Engineer: The target is a DUF4265 domain-containing protein from Alphaproteobacteria, possibly just one domain of it, and the binder is a 90-residue minibinder.

Target sequence: MDIENIALNPIDIVEDVIYQKKWNFSRAADHELVAELASSWCQYRLYFKWSKDISAISFTITFDLKFPQSKLNSAYELLGLINEKLWIGHFDITSKNGIPAYRYTVMSISDFDLLHKKLEDLVDIGIYECEKYYPSFHQVLFDEISVEKALKFSNFEIIGRA

Starting binder: DDEELQDFLDDFLEDTADRMRDIAREFLRDGDLDKDDALKEAGRIFMQAFKTLQAMYDDTTDPEERRLIHKAQSQLFRDLFDVVEEIREQ

Structure prediction before any mutation:
């Protein structure tokens, strides 16, 4: 078989990363992959999308919280305070669905071993940040406390350290 | 029935909080109890309770039941925070 006729799709590299972590996933299309894992808090949904036009892979993690319109201003304040602490990626929330998401976009490169390592590290970082800040989102949403107080619940790293 | 669920959640939360407070009380009474071990044990009790409530959340589609369970989880966070602060005040 001519190796030049077997094009490696960056989502194939994502699939290998997710497969090695033993998470459930599906590919509804060649340019995207959805994975799910049980975290310490809830089911996380990981979404990867390849954009050929800009040679980039977008990475999104969502969890089981949904902010009503009445709490979006508090959510925005929380996002601002969390994001100033992040080195990699950011959290956002759209007014359309109210669902918080961790996002990061990585440029695809031809060195697929290096790409695999970068994607593996990105996934680990994203999961870590979601595990760390989920309690703060939960408390802003369900407990009528200030955003500043809600952030204190993310300073207690119970999950990976117990 | 929502009232039965709320009664269960109230009892579950009280029992869980009592278990965590017992760790704090034991730490304060026993001068040899390691602060880090007390924090880890309280955290373990909390996480077991949180995951129990999350499994209940995952098993229902009723919006009111889901709301009640999320409020119970919020109370668990508050109870853990109080216990951790009590242990740290040593």
């Amino acid at each position: 078989m001519d190796i030049e006729n077997i094009a490696l799709n960056p989502i194939d590299i994502v699939e290998d990363v997710i497969y090695q972590k033993k998470w459930n996933f599906s590919r509804a299309a060649d340019h995207e992959l959805v994975a799910e894992l049980a975290s310490s808090w809830c089911q996380y949904r990981l979404y990867f999308k390849w954009s050929k036009d800009i040679s980039a892979i977008s990475f999104t993690i969502t969890f089981d919280l949904k902010f009503p319109q009445s709490k979006l201003n508090s959510a925005y304040e929380l996002l601002g305070l969390i994001n100033e602490k992040l080195w990699i990626g950011h959290f956002d929330i759209t007014s359309k669905n109210g669902i918080p998401a961790y996002r990061y976009t990585v440029m695809s490169i031809s060195d697929f071993d290096l790409l695999h390592k970068k994607l593996e590290d990105l996934v680990d970082i994203g999961i870590y940040e979601c595990e760390k800040y989920y309690p703060s989102f939960h408390q802003v949403l369900f407990d009528e406390i200030s955003v500043e107080k809600a952030l204190k619940f993310s300073n207690f790293e119970i999950i990976g350290r117990a | 029935d929502d009232e039965e669920l709320q009664d269960f959640l109230d009892d579950f939360l009280e029992d869980t909080a009592d278990r965590m407070r017992d760790i704090a009380r034991e730490f304060l009474r026993d001068g040899d109890l390691d602060k880090d071990d007390a924090l880890k044990e309280a955290g373990r009790i909390f996480m077991q309770a949180f995951k129990t409530l999350q499994a209940m959340y995952d098993d229902t589609t009723d919006p009111e039941e889901r709301r009640l369970i999320h409020k119970a989880q919020s109370q668990l966070f508050r109870d853990l925070f109080d216990v951790v602060e009590e242990i740290r005040e040593q």

What is the site like?

Analyst: It combines helices and loops. Target residues Trp41, Phe142, Phe153 and Phe156 offer aromatic surfaces, with Asp64 and Asp143 supplying negative charge. The binder meets them with helices 2 and 3. All structures here are computed, so every effect on binding is a prediction, not a measurement.

Engineer: With the starting binder as the baseline, what about lysine in place of Ser74 and tryptophan in place of Phe81?

Analyst: That scores far below the baseline. On helix 3, Ser74 lay against the target's Phe142, and Phe81 against Lys152 and Phe153. The larger side chains may crowd the interface, but no reliable pose emerges to show it.

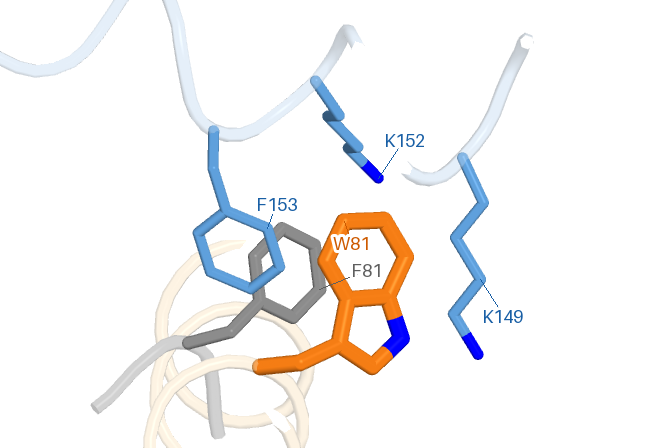
Tryptophan in place of Phe81 beside target Lys149, Lys152 and Phe153, with the old side chain gray, the new one orange and target residues blue. Each close-up shows one of several predicted models, with close polar atoms joined by dashes; the discussion ignores those that don't recur across predictions.

Engineer: And tyrosine in place of Lys40, with serine in place of Phe50?

Analyst: Binding is predicted to be far worse, with no dependable placement. These helix 2 residues touched the target's Ala162 and Trp41, respectively. Serine gives up an aromatic contact, a plausible cost, though tyrosine could contribute.

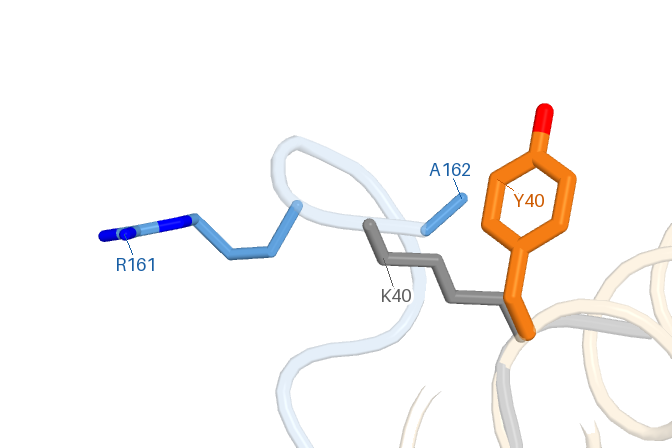
Tyrosine in place of Lys40, overlaid on the earlier pose near target Arg161 and Ala162.

Engineer: Next is histidine in place of Met47 and leucine in place of Phe81.

Analyst: This step scores above the baseline and replaces it. On helix 2, methionine touched the target's Ser40, Trp41 and Ile158. Histidine keeps Trp41, reaches Glu157 and hydrogen-bonds to the backbone of Phe156 and Ile159, which suggests a polar ring suits this loop. Leu81 retains Lys152 and Phe153 and adds Phe156. Either replacement could drive the gain.

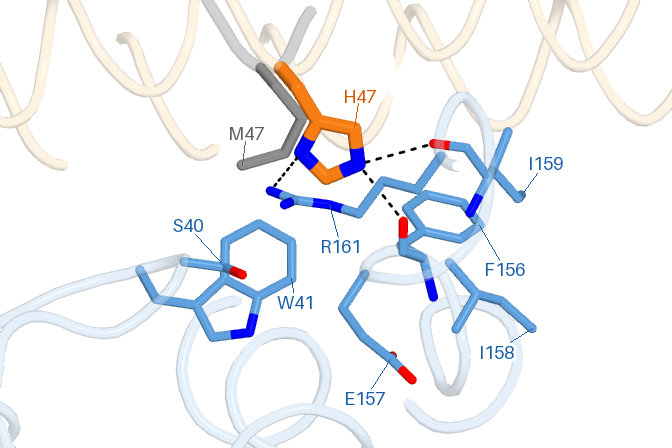
Histidine in place of Met47, with target Trp41, Phe156, Glu157 and Ile159.

Engineer: What about lysine in place of Glu65 and glutamine in place of His70?

Analyst: The pair scores level with the baseline, which stays. Both are on helix 3. Position 65 has no lasting target contact with either charge, and glutamine rests against the target's Phe142 as histidine did.

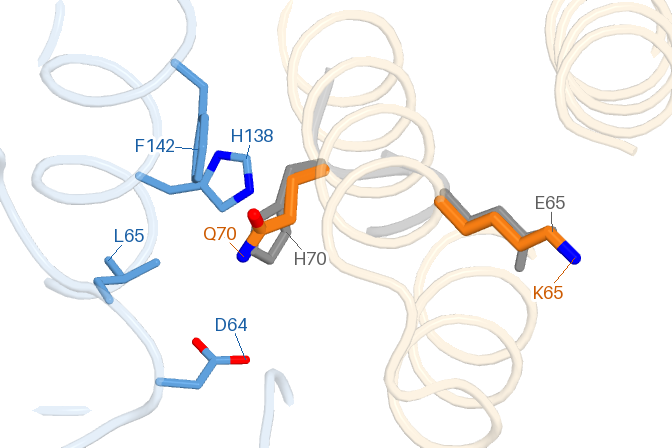
Glutamine in place of His70 and lysine in place of Glu65, with target His138 and Phe142.

Engineer: Then glutamate in place of Gly43 and leucine in place of Phe46, on helix 2?

Analyst: Predicted binding is about the same, so neither is kept. Glycine only grazed the target's loop, whereas glutamate contacts Phe156 and Glu157 and hydrogen-bonds to the backbone of Glu157 and Ile158. Leucine preserves the Trp41 contact. However, the binder's His47 loses its bond to Ile159, and Gln73 its bond to His138, so gains and losses may cancel.

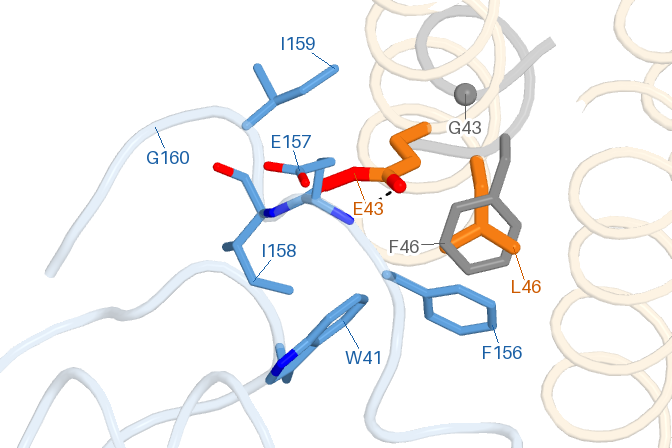
Glutamate in place of Gly43 and leucine in place of Phe46, with target Trp41, Phe156, Glu157 and Ile158.

Engineer: How about tryptophan in place of Phe50 and leucine in place of Phe77?

Analyst: The design is predicted to bind better and becomes the baseline. Phe50 touched only the target's Trp41. Tryptophan also reaches Tyr134 and His138 and hydrogen-bonds to the Trp41 backbone, something phenylalanine's ring cannot do. On helix 3, Leu77 gives up Trp41 but still nestles among Pro135, His138, Gln139, Phe153 and Phe156. The smaller residue may make room for the larger.

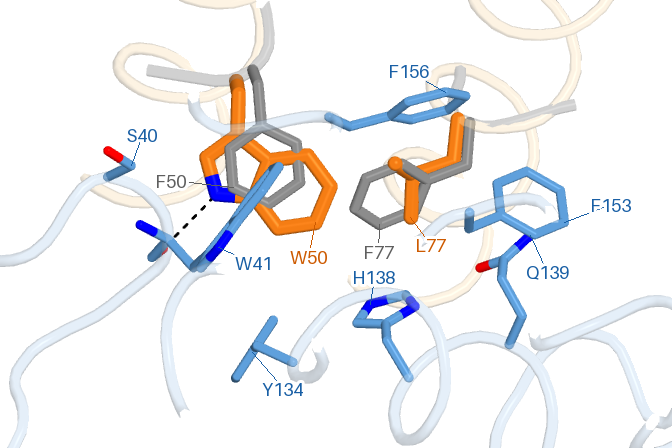
Leucine in place of Phe77 and tryptophan in place of Phe50, with target Trp41, Tyr134, His138 and Phe153.

Engineer: What follows from methionine in place of His70 and tyrosine in place of Gln73?

Analyst: A score far below the baseline. On helix 3, His70 met the target's Phe142, while Gln73 only brushed His138. Tyrosine might be too bulky there, but without a trustworthy pose the cause stays open.

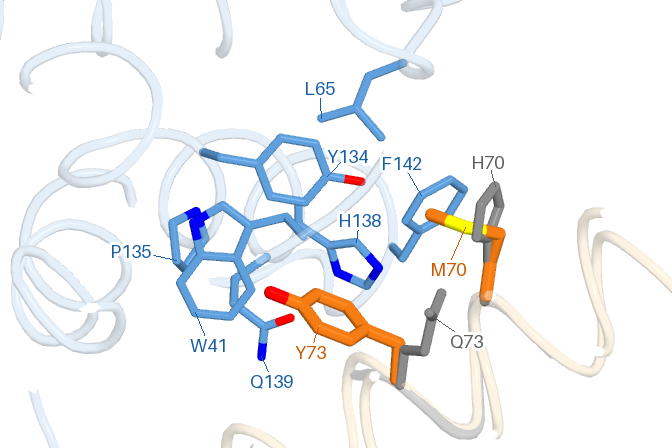
Methionine in place of His70 and tyrosine in place of Gln73, overlaid on the earlier pose near target His138 and Phe142.

Engineer: Suppose we have arginine in place of Lys40 and phenylalanine in place of Trp50.

Analyst: That is predicted to bind worse. Phenylalanine keeps the target's Trp41 but loses the backbone hydrogen bond, Tyr134 and His138. Arginine only skims Gly160, where lysine made firmer contact. This supports a role for Trp50 without isolating it.

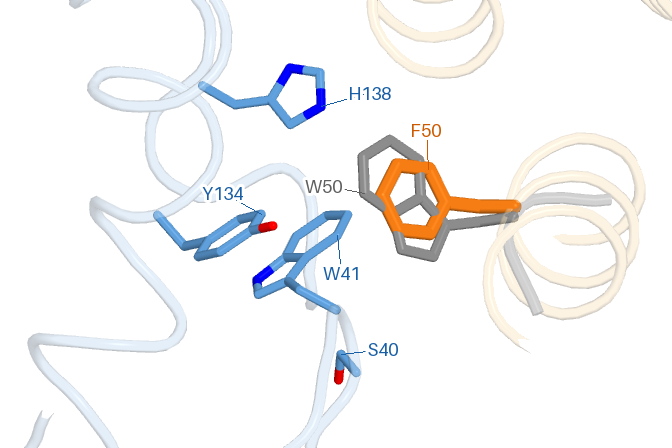
Phenylalanine in place of Trp50, with target Ser40, Trp41, Tyr134 and His138.

Engineer: And valine in place of Leu81, with tyrosine in place of Arg88?

Analyst: The score falls far below the baseline. Valine keeps the target's Phe153 but appears too short for Lys152 and Phe156. Farther along helix 3, tyrosine loses arginine's faint touch on Ile159. The binder's His47 and Leu77 also let go of Phe156.

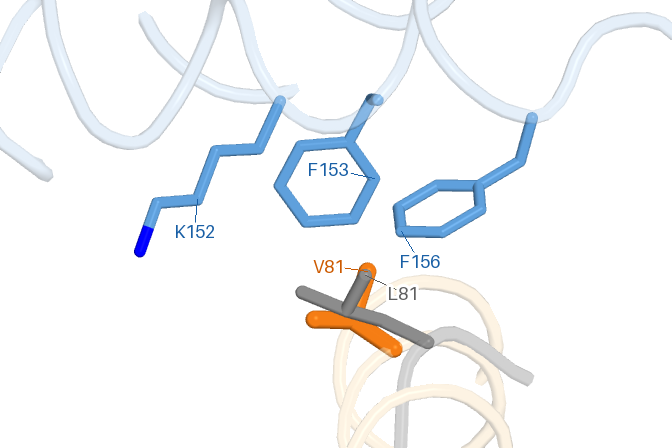
Valine in place of Leu81, with target Lys152, Phe153 and Phe156.

Engineer: What about threonine in place of Gln73 and asparagine in place of Leu77?

Analyst: Far worse binding is predicted, and no convincing pose forms. Gln73 had little contact, while Leu77 sat against the target's Pro135, Phe153 and Phe156. A polar amide probably fits those greasy neighbours poorly.

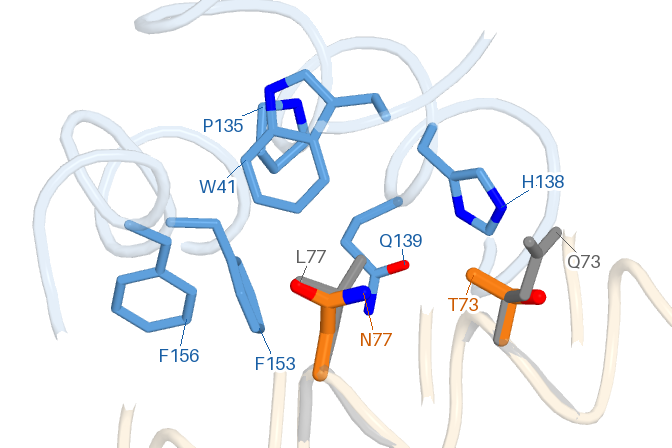
Asparagine in place of Leu77 and threonine in place of Gln73, overlaid on the earlier pose near target Pro135, His138, Phe153 and Phe156.

Engineer: Now methionine in place of Phe46 and arginine in place of Gln54, on helix 2.

Analyst: This scores above the baseline and is carried forward. Methionine maintains the contact with the target's Trp41. Gln54 touched Trp41 and Cys42 and hydrogen-bonded to Asp64; arginine trades those for a salt bridge with Asp64. Charge pairing is a likely benefit, but other contacts shift too: the binder's His47 leaves Phe156 and Glu157 for Arg161, and its Gln48 gains Ala162.

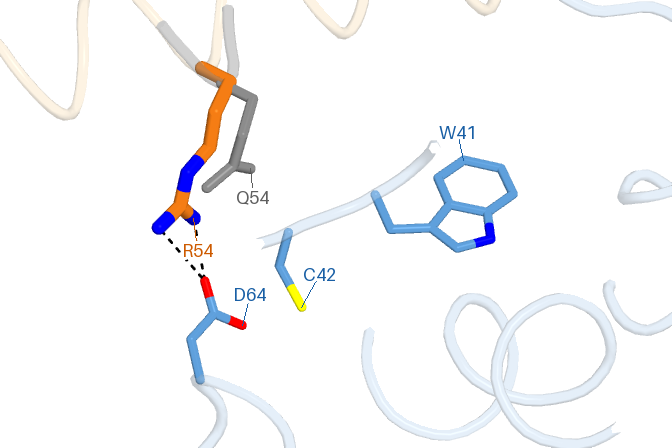
Arginine in place of Gln54, with target Trp41, Cys42 and Asp64.

Engineer: How does threonine in place of Arg78 fare, alongside leucine in place of Glu85?

Analyst: It scores below the baseline. On helix 3, Arg78 lay against the target's Phe153 and formed a salt bridge with Asp143. Short, neutral threonine hardly reaches either, which probably matters more than position 85 losing its slight contact with Lys152.

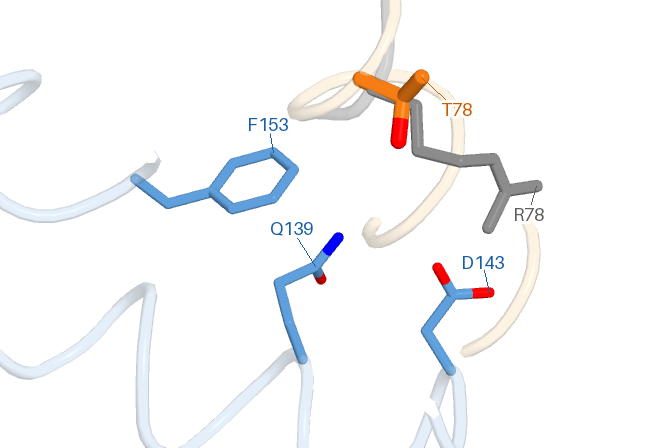
Threonine in place of Arg78, with target Gln139, Asp143 and Phe153.

Engineer: And alanine in place of Leu77, with glutamine in place of Glu85?

Analyst: The prediction is far worse binding. In this baseline, Leu77 touches the target's Trp41, Pro135, Gln139, Phe153 and Phe156. Alanine retains only Phe153, likely leaving a hollow, and the binder's Trp50 loses Tyr134. Gln85 has no stable contact.

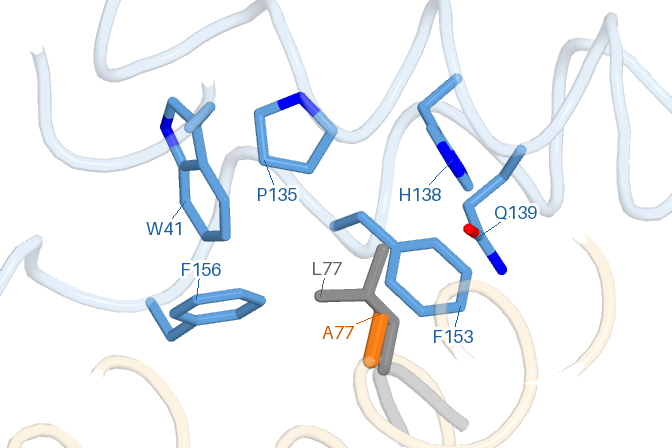
Alanine in place of Leu77, with target Trp41, Pro135, Gln139, Phe153 and Phe156.

Engineer: What about asparagine in place of Arg44 and tyrosine in place of Val84?

Analyst: The score is essentially unchanged, and the baseline stays. On helix 2, asparagine gives up arginine's contacts with the target's Arg161 and Ala162. On helix 3, tyrosine trades Ile159 for Phe156 and a hydrogen bond to the Glu157 backbone, perhaps compensating.

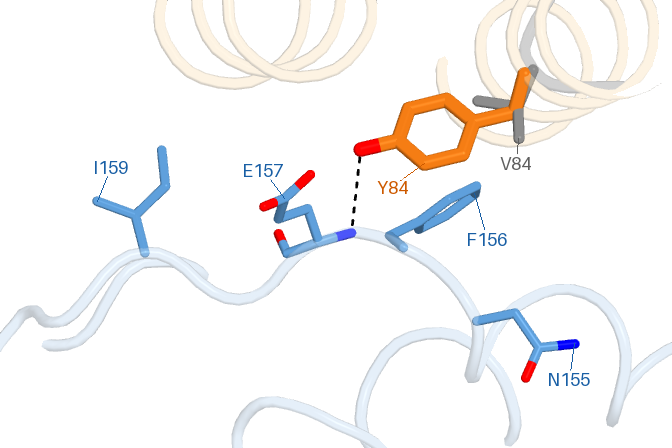
Tyrosine in place of Val84, with target Asn155, Phe156, Glu157 and Ile159.

Engineer: Then serine in place of both His70 and Leu77?

Analyst: That step scores far below the baseline. Ser70 still meets the target's Phe142, but Ser77, like alanine, keeps only Phe153. Lost hydrophobic bulk is the likelier cause, and a new salt bridge from binder Glu85 to target Lys152 does not make up the difference.

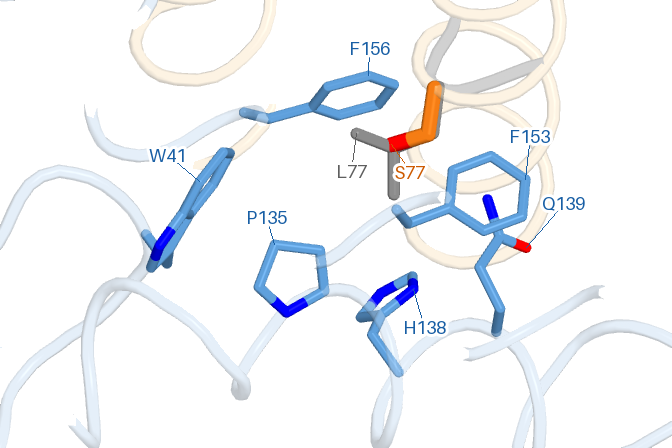
Serine in place of Leu77, with target Trp41, Pro135, Gln139, Phe153 and Phe156.

Engineer: And arginine in place of Lys51, with tyrosine in place of Leu77?

Analyst: It is predicted to bind far worse. On helix 2, arginine loses lysine's hydrogen bond to the target's Ala162 backbone. Tyrosine keeps Trp41, Pro135 and Gln139 but loses Phe153 and Phe156. Phenylalanine reached both earlier, so the hydroxyl, or crowding beside the binder's Trp50, may be responsible.

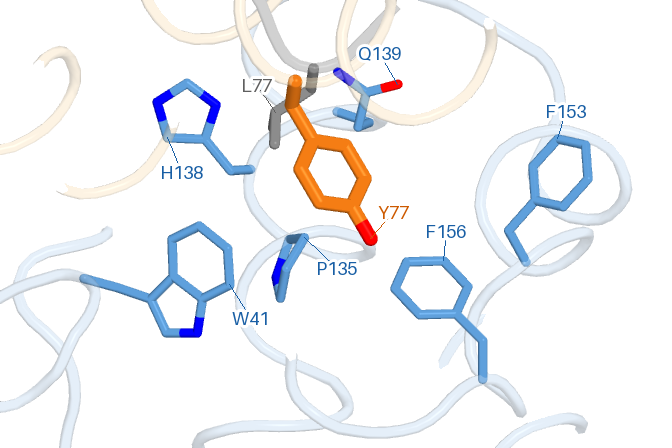
Tyrosine in place of Leu77, with target Trp41, Pro135, Gln139, Phe153 and Phe156.

Engineer: What about isoleucine in place of both Leu39 and Arg88?

Analyst: The pair scores below the baseline. On helix 2, Leu39 rested on the target's Ile159, whereas isoleucine merely grazes Phe156 and Glu157. Ile88 loses arginine's marginal contacts, and the binder's His47 parts from Trp41 and Arg161. Different branching may shift the fit against the loop.

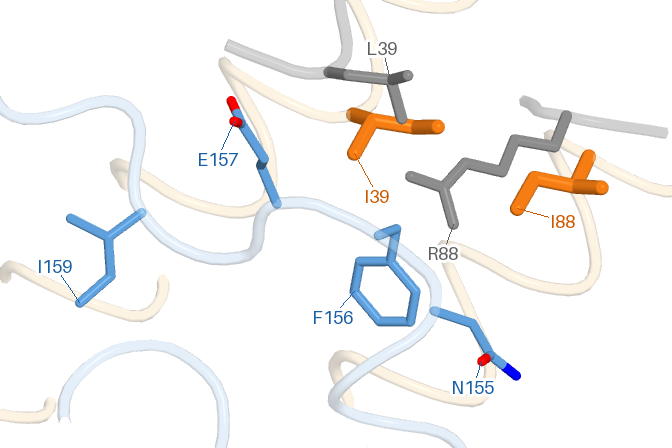
Isoleucine in place of Leu39 and Arg88, with target Asn155, Phe156, Glu157 and Ile159.

Engineer: Which design is best overall?

Analyst: The one carrying Met46, His47, Trp50, Arg54, Leu77 and Leu81. It scores far above the start, with a confidently predicted interface.

Final binder: DDEELQDFLDDFLEDTADRMRDIAREFLRDGDLDKDDALKEAGRIMHQAWKTLRAMYDDTTDPEERRLIHKAQSQLLRDLLDVVEEIREQ

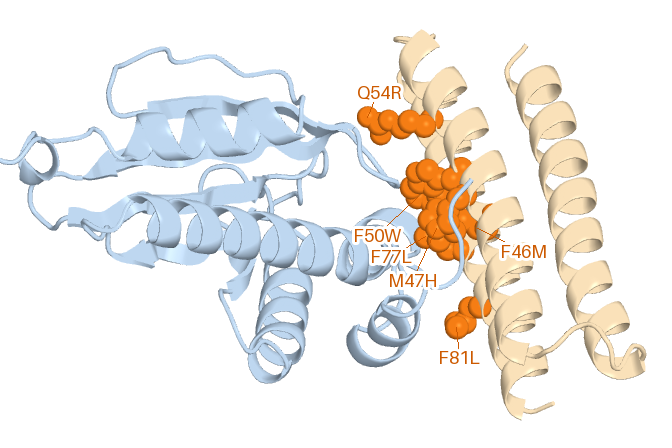
The whole final complex, with the target pale blue, the binder pale orange and side chains that differ from the start as orange spheres.

Engineer: So what does this target want from a binder?

Analyst: The replacements came in pairs, so single roles are inferred. The predictions favor leucine at binder positions 77 and 81, against the target's Phe153 and Phe156, and tryptophan at 50, spanning Trp41, Tyr134 and His138. They favor histidine at 47 for hydrogen bonding to the target's loop backbone, a hydrophobic side chain at 46 against Trp41, and arginines at 54 and 78 facing Asp64 and Asp143.

They argue against alanine, serine, asparagine or tyrosine at 77, valine or tryptophan at 81, serine at 50, and a short neutral residue at 78. Extra hydrogen bonds from 43 or 84 bring no net predicted gain in the pairs tried, where contacts elsewhere are lost.